Design review of an antibody Fv against a DUF4176 domain-containing protein

The target, a DUF4176 domain-containing protein from Eubacteriales: MKSLIPAGSIVLLKNAVKRLMVIGVLQQKHSETANGIPAVYDYIGVPYPEGYIGADSAFLFNHEDIKDIVFTGFEDEEREGFLEILSTVYDSARETAEKEADETKEADETK

The starting Fv: VH: QVQLVESGGGVVQPGGSLRLSCAASGFTFSKYWMHWVRQVPGKGLEWVAIIFKSASEKYYADSVQGRFTISRDNSKKTLFLRMNSLRAEDTAVYYCAKAIEGDLVPEYWGQGTLVTVSS VL: DIQMTQSPSTLSASVGDRVTITCRASQGVLFFVAWYQQKPGKAPKLLIYKASILQSGVPSRFSGSGSGTEFTLTITSLQPEDFATYYCQQAFFGFTFGQGTKVEIK

The predicted pose of the binder on its target:
């Protein structure tokens, strides 16, 4: 499991000049799929200092996209427990989607 | 009234150097990010560099990285661009621009100064 | 390096026409797009920033919209002074200008 930075962190992405504030982790993007599995991004952020100003203000990115962590958000036991639960739920959903995709491939091949 | 006046343009050979200046007036210079943007006559716009209010952060276009240096003197209300290792493709009108308050976007542009790099 | 692609490159129109210029970013830039007008021999003039915010002193016939990768500048009733070249610019991943759209009199 990746070591994710906390929600509330402020980051600068590679090649960017606008900073983002992290507002969520392990986000699915249902409009992007690979083999029937939604793409998962490590983070969702909003522009800093503007913040959330509507659905079009959110940006999905991965940890490897980060150039600088300008400010590290708050960390505690509650956060760690949340990440463990979220990771478990996400892994179960991926396994189910992969199983369904493999069954579809087998059906096509028997035709 | 915001005024930005560029100077220091001229004709220089490839490999040469120039220093552009931009004199600012009509606003509190130290409170704004400042840009250099260039335009080949008859062509489109190309961003060159930005410098933050404190001069601690600077960003450059890939095409000029390592050759050009943006700087500012807040007490003299002057923006600078030192251009080294000049190439023919650096030939352009160079504009100084003031960003919008609290934003990075160029708002007000000077009249520009022409730099010609030719052998 | 992020690219900004404007469409069309040249547009012929008459006074009173509705004009639409589009700009596509090669990567998402949220709403950090600005639009400029430039007349020959003059410096660019900022029209719109953050995709839709009209700069002070710009006539209300200009409007902008879009987010992510697709952006639009609209002039609702073209005036004689609006014949110019228009540029979009993203301000999220550096500062990249589109190639420009020349609006000419028909």
């Amino acid at each position: 499991m990746k070591s994710l930075i906390p929600a509330g962190s402020i980051v600068l992405l590679k090649n960017a000049v606008k900073r983002l504030m992290v507002i969520g982790v392990l986000q699915q993007k249902h409009s992007e799929t690979a083999n029937g599995i939604p793409a998962v991004y490590d983070y969702i952020g909003v522009p800093y200092p503007e913040g959330y100003i509507g659905a079009d203000s959110a940006f999905l990115f991965n940890h490897e996209d980060i150039k600088d962590i300008v400010f590290t958000g708050f960390e505690d036991e509650e956060r760690e427990g949340f990440l463990e639960i979220l990771s478990t739920v996400y892994d179960s959903a991926r396994e189910t989607a992969e199983k369904e995709a493999d069954e579809t491939k087998e059906a096509d091949e028997t035709k | 009234q915001v005024q930005l006046v560029e100077s220091g343009g001229g004709v220089v050979q490839p490999g040469g150097s120039l220093r552009l200046s931009c004199a600012a007036s009509g606003f509190t210079f130290s409170k704004y990010w400042m840009h250099w943007v260039r335009q080949v006559p008859g062509k489109g716009l190309e961003w060159v560099a930005i410098i933050f209010k404190s001069a601690s952060e600077k960003y450059y276009a890939d095409s000029v990285q390592g050759r050009f240096t943006i700087s500012r003197d807040n007490s003299k209300k002057t923006l600078f661009l030192r251009m080294n290792s000049l190439r023919a493709e650096d030939t352009a009108v160079y504009y100084c621009a003031k960003a919008i308050e609290g934003d990075l976007v160029p708002e007000y542009w000077g009249q520009g100064t022409l730099v010609t790099v030719s052998s | 390096d992020i690219q900004m692609t404007q469409s069309p490159s040249t547009l012929s129109a008459s006074v009173g026409d509705r004009v639409t210029i589009t700009c596509r970013a090669s990567q998402g830039v949220l709403f950090f797009v600005a639009w400029y007008q430039q007349k020959p021999g003059k410096a660019p003039k900022l029209l719109i920033y953050k995709a839709s915010i009209l700069q002070s002193g710009v006539p209300s016939r200009f409007s902008g919209s879009g987010s992510g990768t697709e952006f639009t500048l609209t002039i609702t009733s073209l005036q004689p002074e609006d014949f110019a070249t228009y540029y979009c610019q993203q301000a999220f991943f550096g500062f990249t200008f589109g190639q420009g759209t020349k609006v000419e009199i028909k």

Numbering is sequential along each chain. Binder residues are marked heavy or light, and unmarked residues belong to the target.

The site includes a loop from N15 to R19, hydrophobic residues L20, P47, I53 and F59, and acidic E50 and D56. Light CDR3 forms backbone hydrogen bonds with the loop, while light CDR1 covers P47 and its surroundings. Light K50 pairs with E50, light S67 hydrogen-bonds to D56, and the heavy chain reaches V17 and R19.

All structures and outcomes here are predictions, with no experimental data behind them. Each mutant is built on and compared with the working design, the best so far.

The first mutant combines heavy F52→R and heavy E57→D in CDR2. The phenylalanine has no steady contact, and the glutamate forms a salt bridge with R19. The prediction flags the pair as probably tighter, and this mutant becomes the working design. The aspartate only grazes R19, the arginine sits near that residue's like charge, and light F31 gains contact with E50. These contacts do not readily explain the gain.

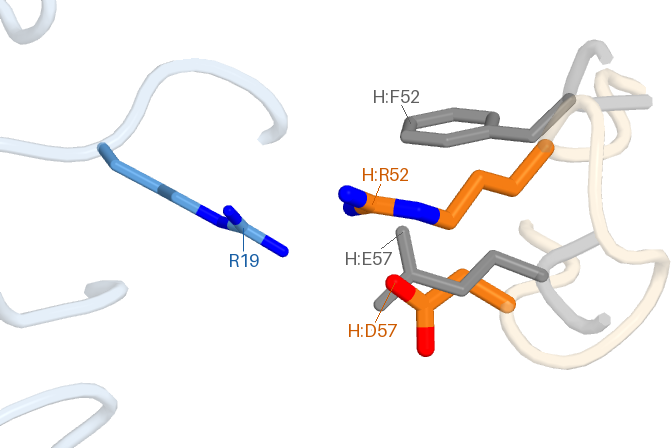
Heavy E57→D and heavy F52→R beside R19, with old side chains gray, new ones orange and target residues blue. Here and below, any dashes link polar atoms that lie close in one sampled model; some don't hold up in repeat predictions, and the text doesn't count them.

Light L30→H and light F32→W replace a leucine resting on P47, S57 and F59 and a ring against K18, P47 and E50. This mutant is predicted to bind far less favorably. No reliable pose emerges. Added polarity at the first position or bulk at the second may disrupt a close hydrophobic fit.

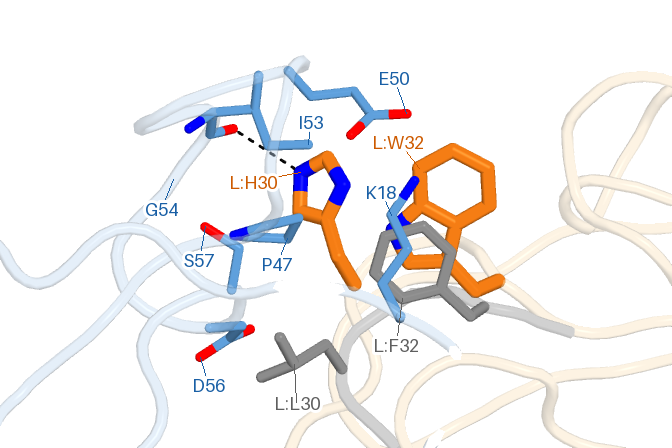
Light L30→H and light F32→W near K18, P47, E50 and S57.

Light A91→V and light G94→F alter CDR3, where the alanine brushes V17 and K18 and the glycine's backbone bonds to that of N15. The modelled interface is much less stable. The Fv has no dependable placement, so contacts cannot show why.

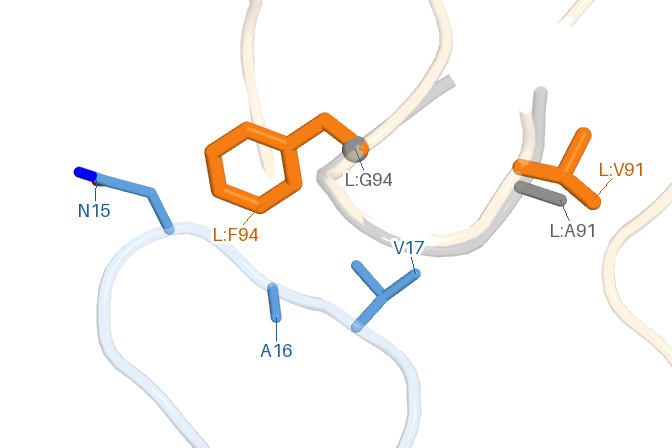
Light G94→F and light A91→V beside N15, A16 and V17.

Light F32→Y adds a hydroxyl to the ring against K18, P47 and E50, while light F95→R replaces a ring on V17. Under these swaps, predicted affinity drops sharply. The pose is uncertain, and the cost of burying either polar group is a possible cause.

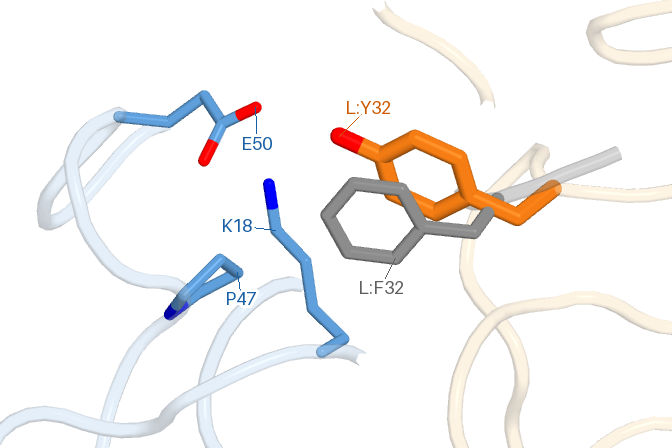
Light F32→Y among K18, P47 and E50.

Heavy A55→P comes with light F31→Y and light G94→F. The alanine has no lasting contact, the phenylalanine touches P47, E50, I53 and S57, and the glycine bonds to N15. Predicted binding is about indistinguishable from the working design, which stays. Light Y31 keeps all but E50, light F94 trades the hydrogen bond for packing against N15, and heavy Y59 loses a contact with L12. Gains and losses may cancel.

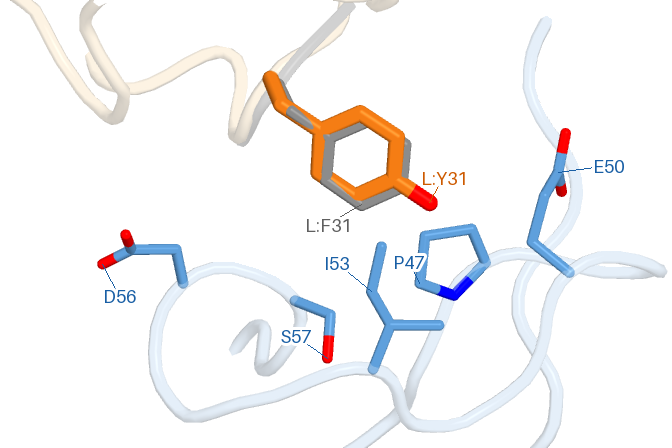
Light F31→Y near P47, E50, I53 and S57.

Heavy G102→H and light F95→V replace a glycine that skims E50 and the ring on V17. The mutant is computed to bind far less favorably. Neither new residue holds a contact, and light F31 loses E50. Giving up packing with nothing in return may be the cost, though the histidine could also contribute.

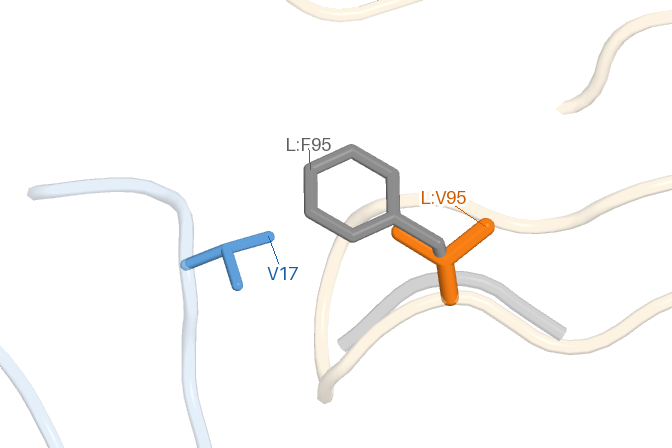
Light F95→V beside V17.

Heavy K31→R and heavy Y32→N change CDR1 residues with no regular target contact. The modelled interface is about as stable as before, and the swaps are not kept. The new residues do not engage the target either, which likely explains the tie.

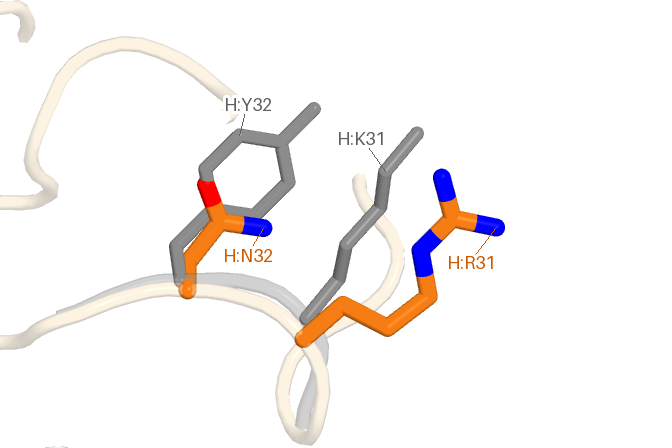
Heavy K31→R and heavy Y32→N, with no target residue near enough to draw.

Heavy D57→G, light K50→M and light F93→M replace, respectively, a faint R19 contact, the salt bridge to E50 and a ring against A16 and F59. Expected affinity falls steeply. No convincing pose is found. Methionine cannot supply the lysine's charge, but lost aromatic packing or a more flexible heavy loop could matter as much.

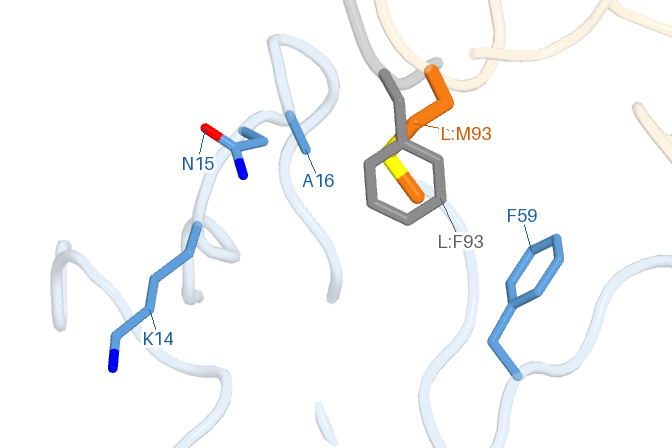
Light F93→M near K14, N15, A16 and F59.

Light F92→I accompanies light F95→R. Light F92 bonds to the backbone of V17 and K18 and lies against K18, L20 and F59, while light F95 touches V17. The pair is flagged in the prediction as probably much looser. The pose is unresolved. A branched isoleucine may fit poorly where a flat ring sits, although the arginine is also suspect.

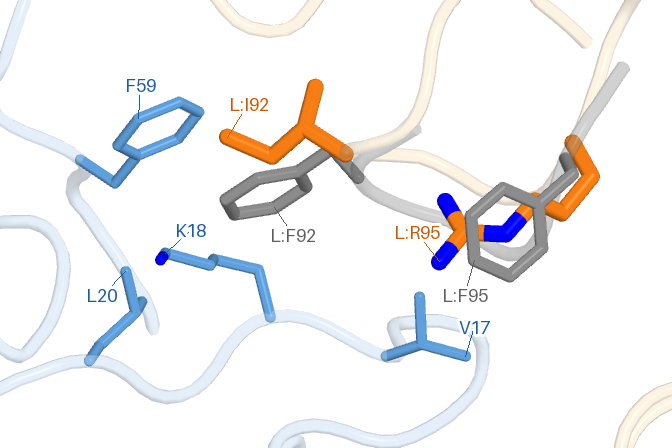
Light F92→I and light F95→R near V17, K18, L20 and F59.

Heavy Y59→W enlarges a ring touching L12 and V17, and light G94→S replaces the glycine bonded to N15. The mutant is predicted to bind less favorably. The tryptophan keeps V17 and bonds to the A16 backbone but leaves L12. The serine retains the N15 bond, while light F92 loses its bond to K18. The new hydrogen bond apparently does not repay these losses.

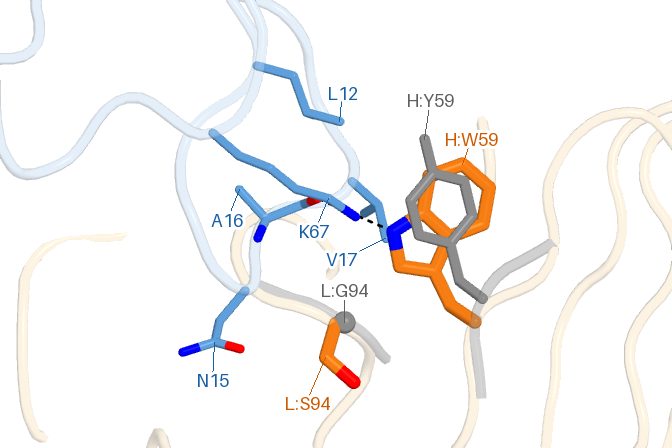
Heavy Y59→W and light G94→S near L12, N15, A16 and V17.

Light A91→F and light F92→Y change the alanine brushing V17 and K18 and the ring against K18, L20 and F59. The computed interface is far less stable. It has no settled arrangement, perhaps because the added bulk disturbs backbone pairing with the target loop.

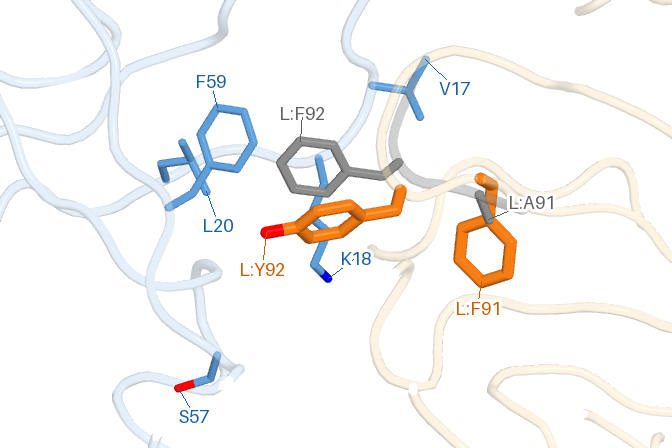
Light F92→Y and light A91→F near V17, K18, L20 and F59.

Light F31→Y and light A91→V alter the ring on P47, E50, I53 and S57 and that same alanine beside V17 and K18. Predicted affinity goes up, and both swaps join the working design. The tyrosine keeps all but E50, the valine still only brushes the loop, and heavy Y59 loses its packing on L12. The contacts leave the gain unexplained, and neither swap can take sole credit.

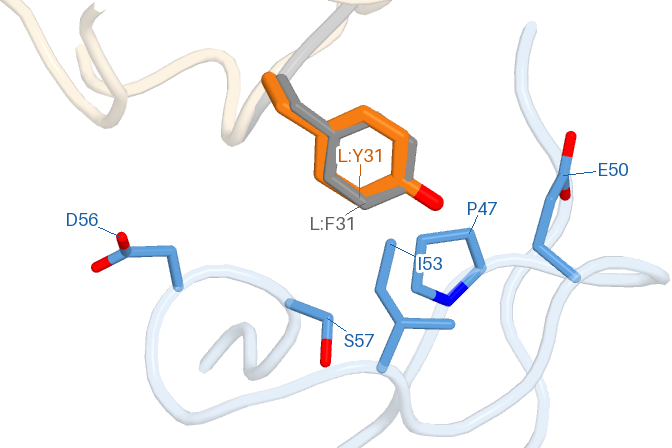
Light F31→Y among P47, E50, I53 and S57.

Light F92→Y and light F95→Y add hydroxyls to the ring on K18, L20 and F59 and the ring on V17. The prediction flags this mutant as much looser. No trustworthy pose results. A hydroxyl may be hard to bury beside L20 and F59.

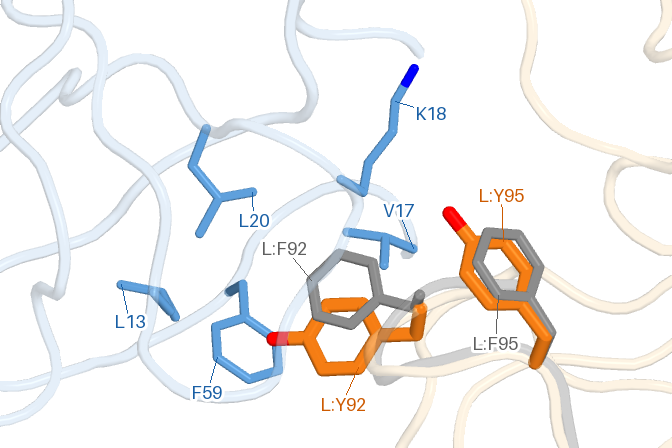
Light F92→Y and light F95→Y, overlaid on the earlier design's pose, near V17, K18, L20 and F59.

Light F92→Y next pairs with light G94→K. The ring lies against K18, L20 and F59, and the glycine now only skims N15 and V17. Modelled binding is far less favorable. Placement is again uncertain, which casts suspicion on the tyrosine without clearing the lysine.

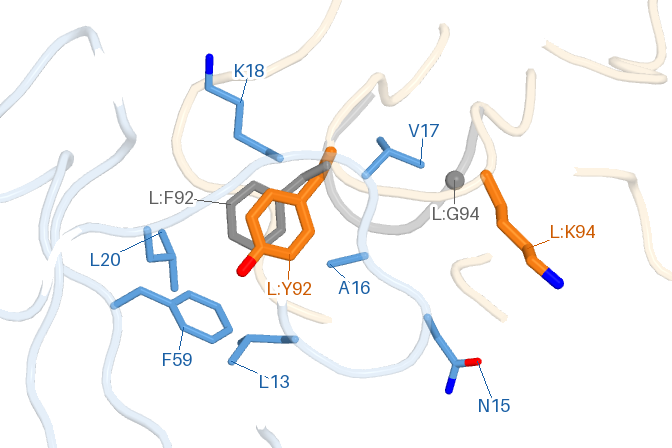
Light F92→Y and light G94→K, overlaid on the earlier design's pose, near N15, V17, L20 and F59.

Light L30→Y, light F32→Y and light F92→E change residues that together cover K18, L20, P47, E50, S57 and F59. The interface is predicted to be much less stable. No clear pose forms, plausibly because hydroxyls and a charge suit this largely hydrophobic patch poorly.

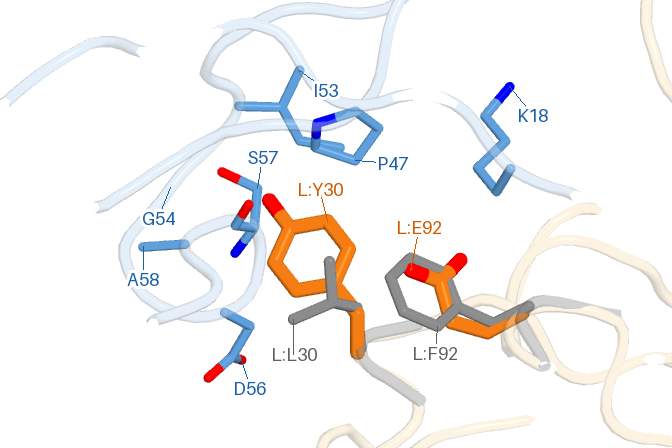
Light L30→Y and light F92→E, overlaid on the earlier design's pose, near K18, P47, I53 and S57.

Heavy Y59→D replaces a ring now just grazing L12 and K67, and light F92→Y alters the ring on K18, L20 and F59. Computed affinity goes down sharply. The pose is again undefined. The same result with different partners points toward light Y92, although it is never tested alone.

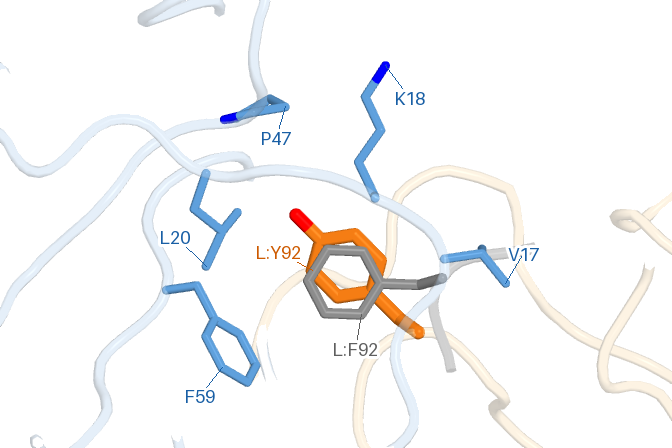
Light F92→Y near V17, K18, L20 and F59.

Heavy L104→V and light F95→Y change residues on V17, while light F32→L replaces the ring against K18, P47 and E50. The prediction flags the set as probably looser. The tyrosine keeps V17, but the valine scarcely reaches it, and the new leucine holds only K18. The smaller side chains probably leave gaps.

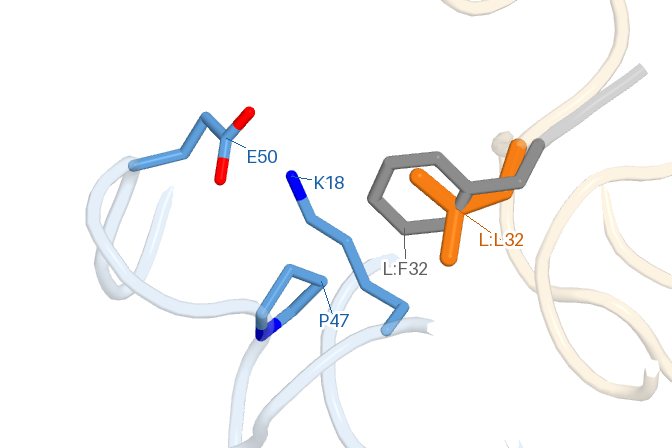
Light F32→L among K18, P47 and E50.

Heavy V105→T comes with light G94→F and light F95→E. The valine has no steady contact, the glycine skims N15 and V17, and the phenylalanine rests on V17. This mutant is predicted to bind more favorably, and it becomes the working design. Light F94 bonds to the N15 backbone and lies across N15, A16 and V17, while the threonine and glutamate hold no contact. Heavy Y59 regains L12, and light F93 adds N15. The new ring may take over from the lost one, though no swap is isolated.

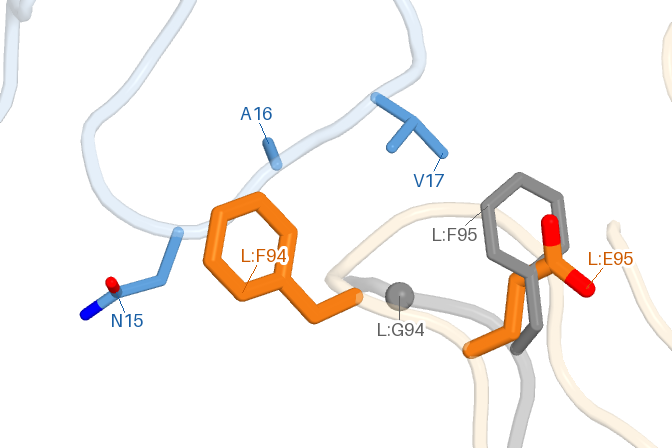
Light G94→F and light F95→E beside N15, A16 and V17.

That mutant is the best design overall: VH: QVQLVESGGGVVQPGGSLRLSCAASGFTFSKYWMHWVRQVPGKGLEWVAIIRKSASDKYYADSVQGRFTISRDNSKKTLFLRMNSLRAEDTAVYYCAKAIEGDLTPEYWGQGTLVTVSS VL: DIQMTQSPSTLSASVGDRVTITCRASQGVLYFVAWYQQKPGKAPKLLIYKASILQSGVPSRFSGSGSGTEFTLTITSLQPEDFATYYCQQVFFFETFGQGTKVEIK

It carries heavy F52→R, heavy E57→D, heavy V105→T, light F31→Y, light A91→V, light G94→F and light F95→E. It is predicted to bind far better than the start, with moderate confidence in the interface.

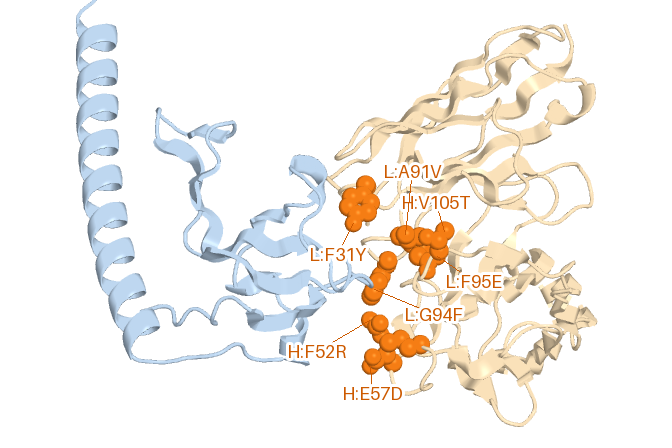
The final complex, with the target pale blue, the binder pale orange and side chains that differ from the start as orange spheres.

The predictions favor an interface carried mainly by hydrophobic light-chain residues. Light F92 lies against K18, L20 and F59 while its backbone pairs with V17 and K18. Light L30, light Y31 and light F32 cover the P47 region, and light F93, light F94, heavy Y59 and heavy L104 enclose the target loop. Polar support comes from light K50 to E50, light S67 to D56, and heavy D57, which forms a salt bridge with R19 in the final model. Like charges remain close, heavy R52 to R19 and heavy D103 to E50, with their effects untested alone.

The predictions argue against replacing light F92, even with tyrosine, and against resizing or adding polarity to light L30 and light F32, though all this evidence comes from combined swaps. They also favor judging light CDR3 as a unit. Light V91 with light F94 fares badly in one background yet belongs to the best design, and losing the light F95 ring is tolerated only in the mutant where a neighboring ring covers V17.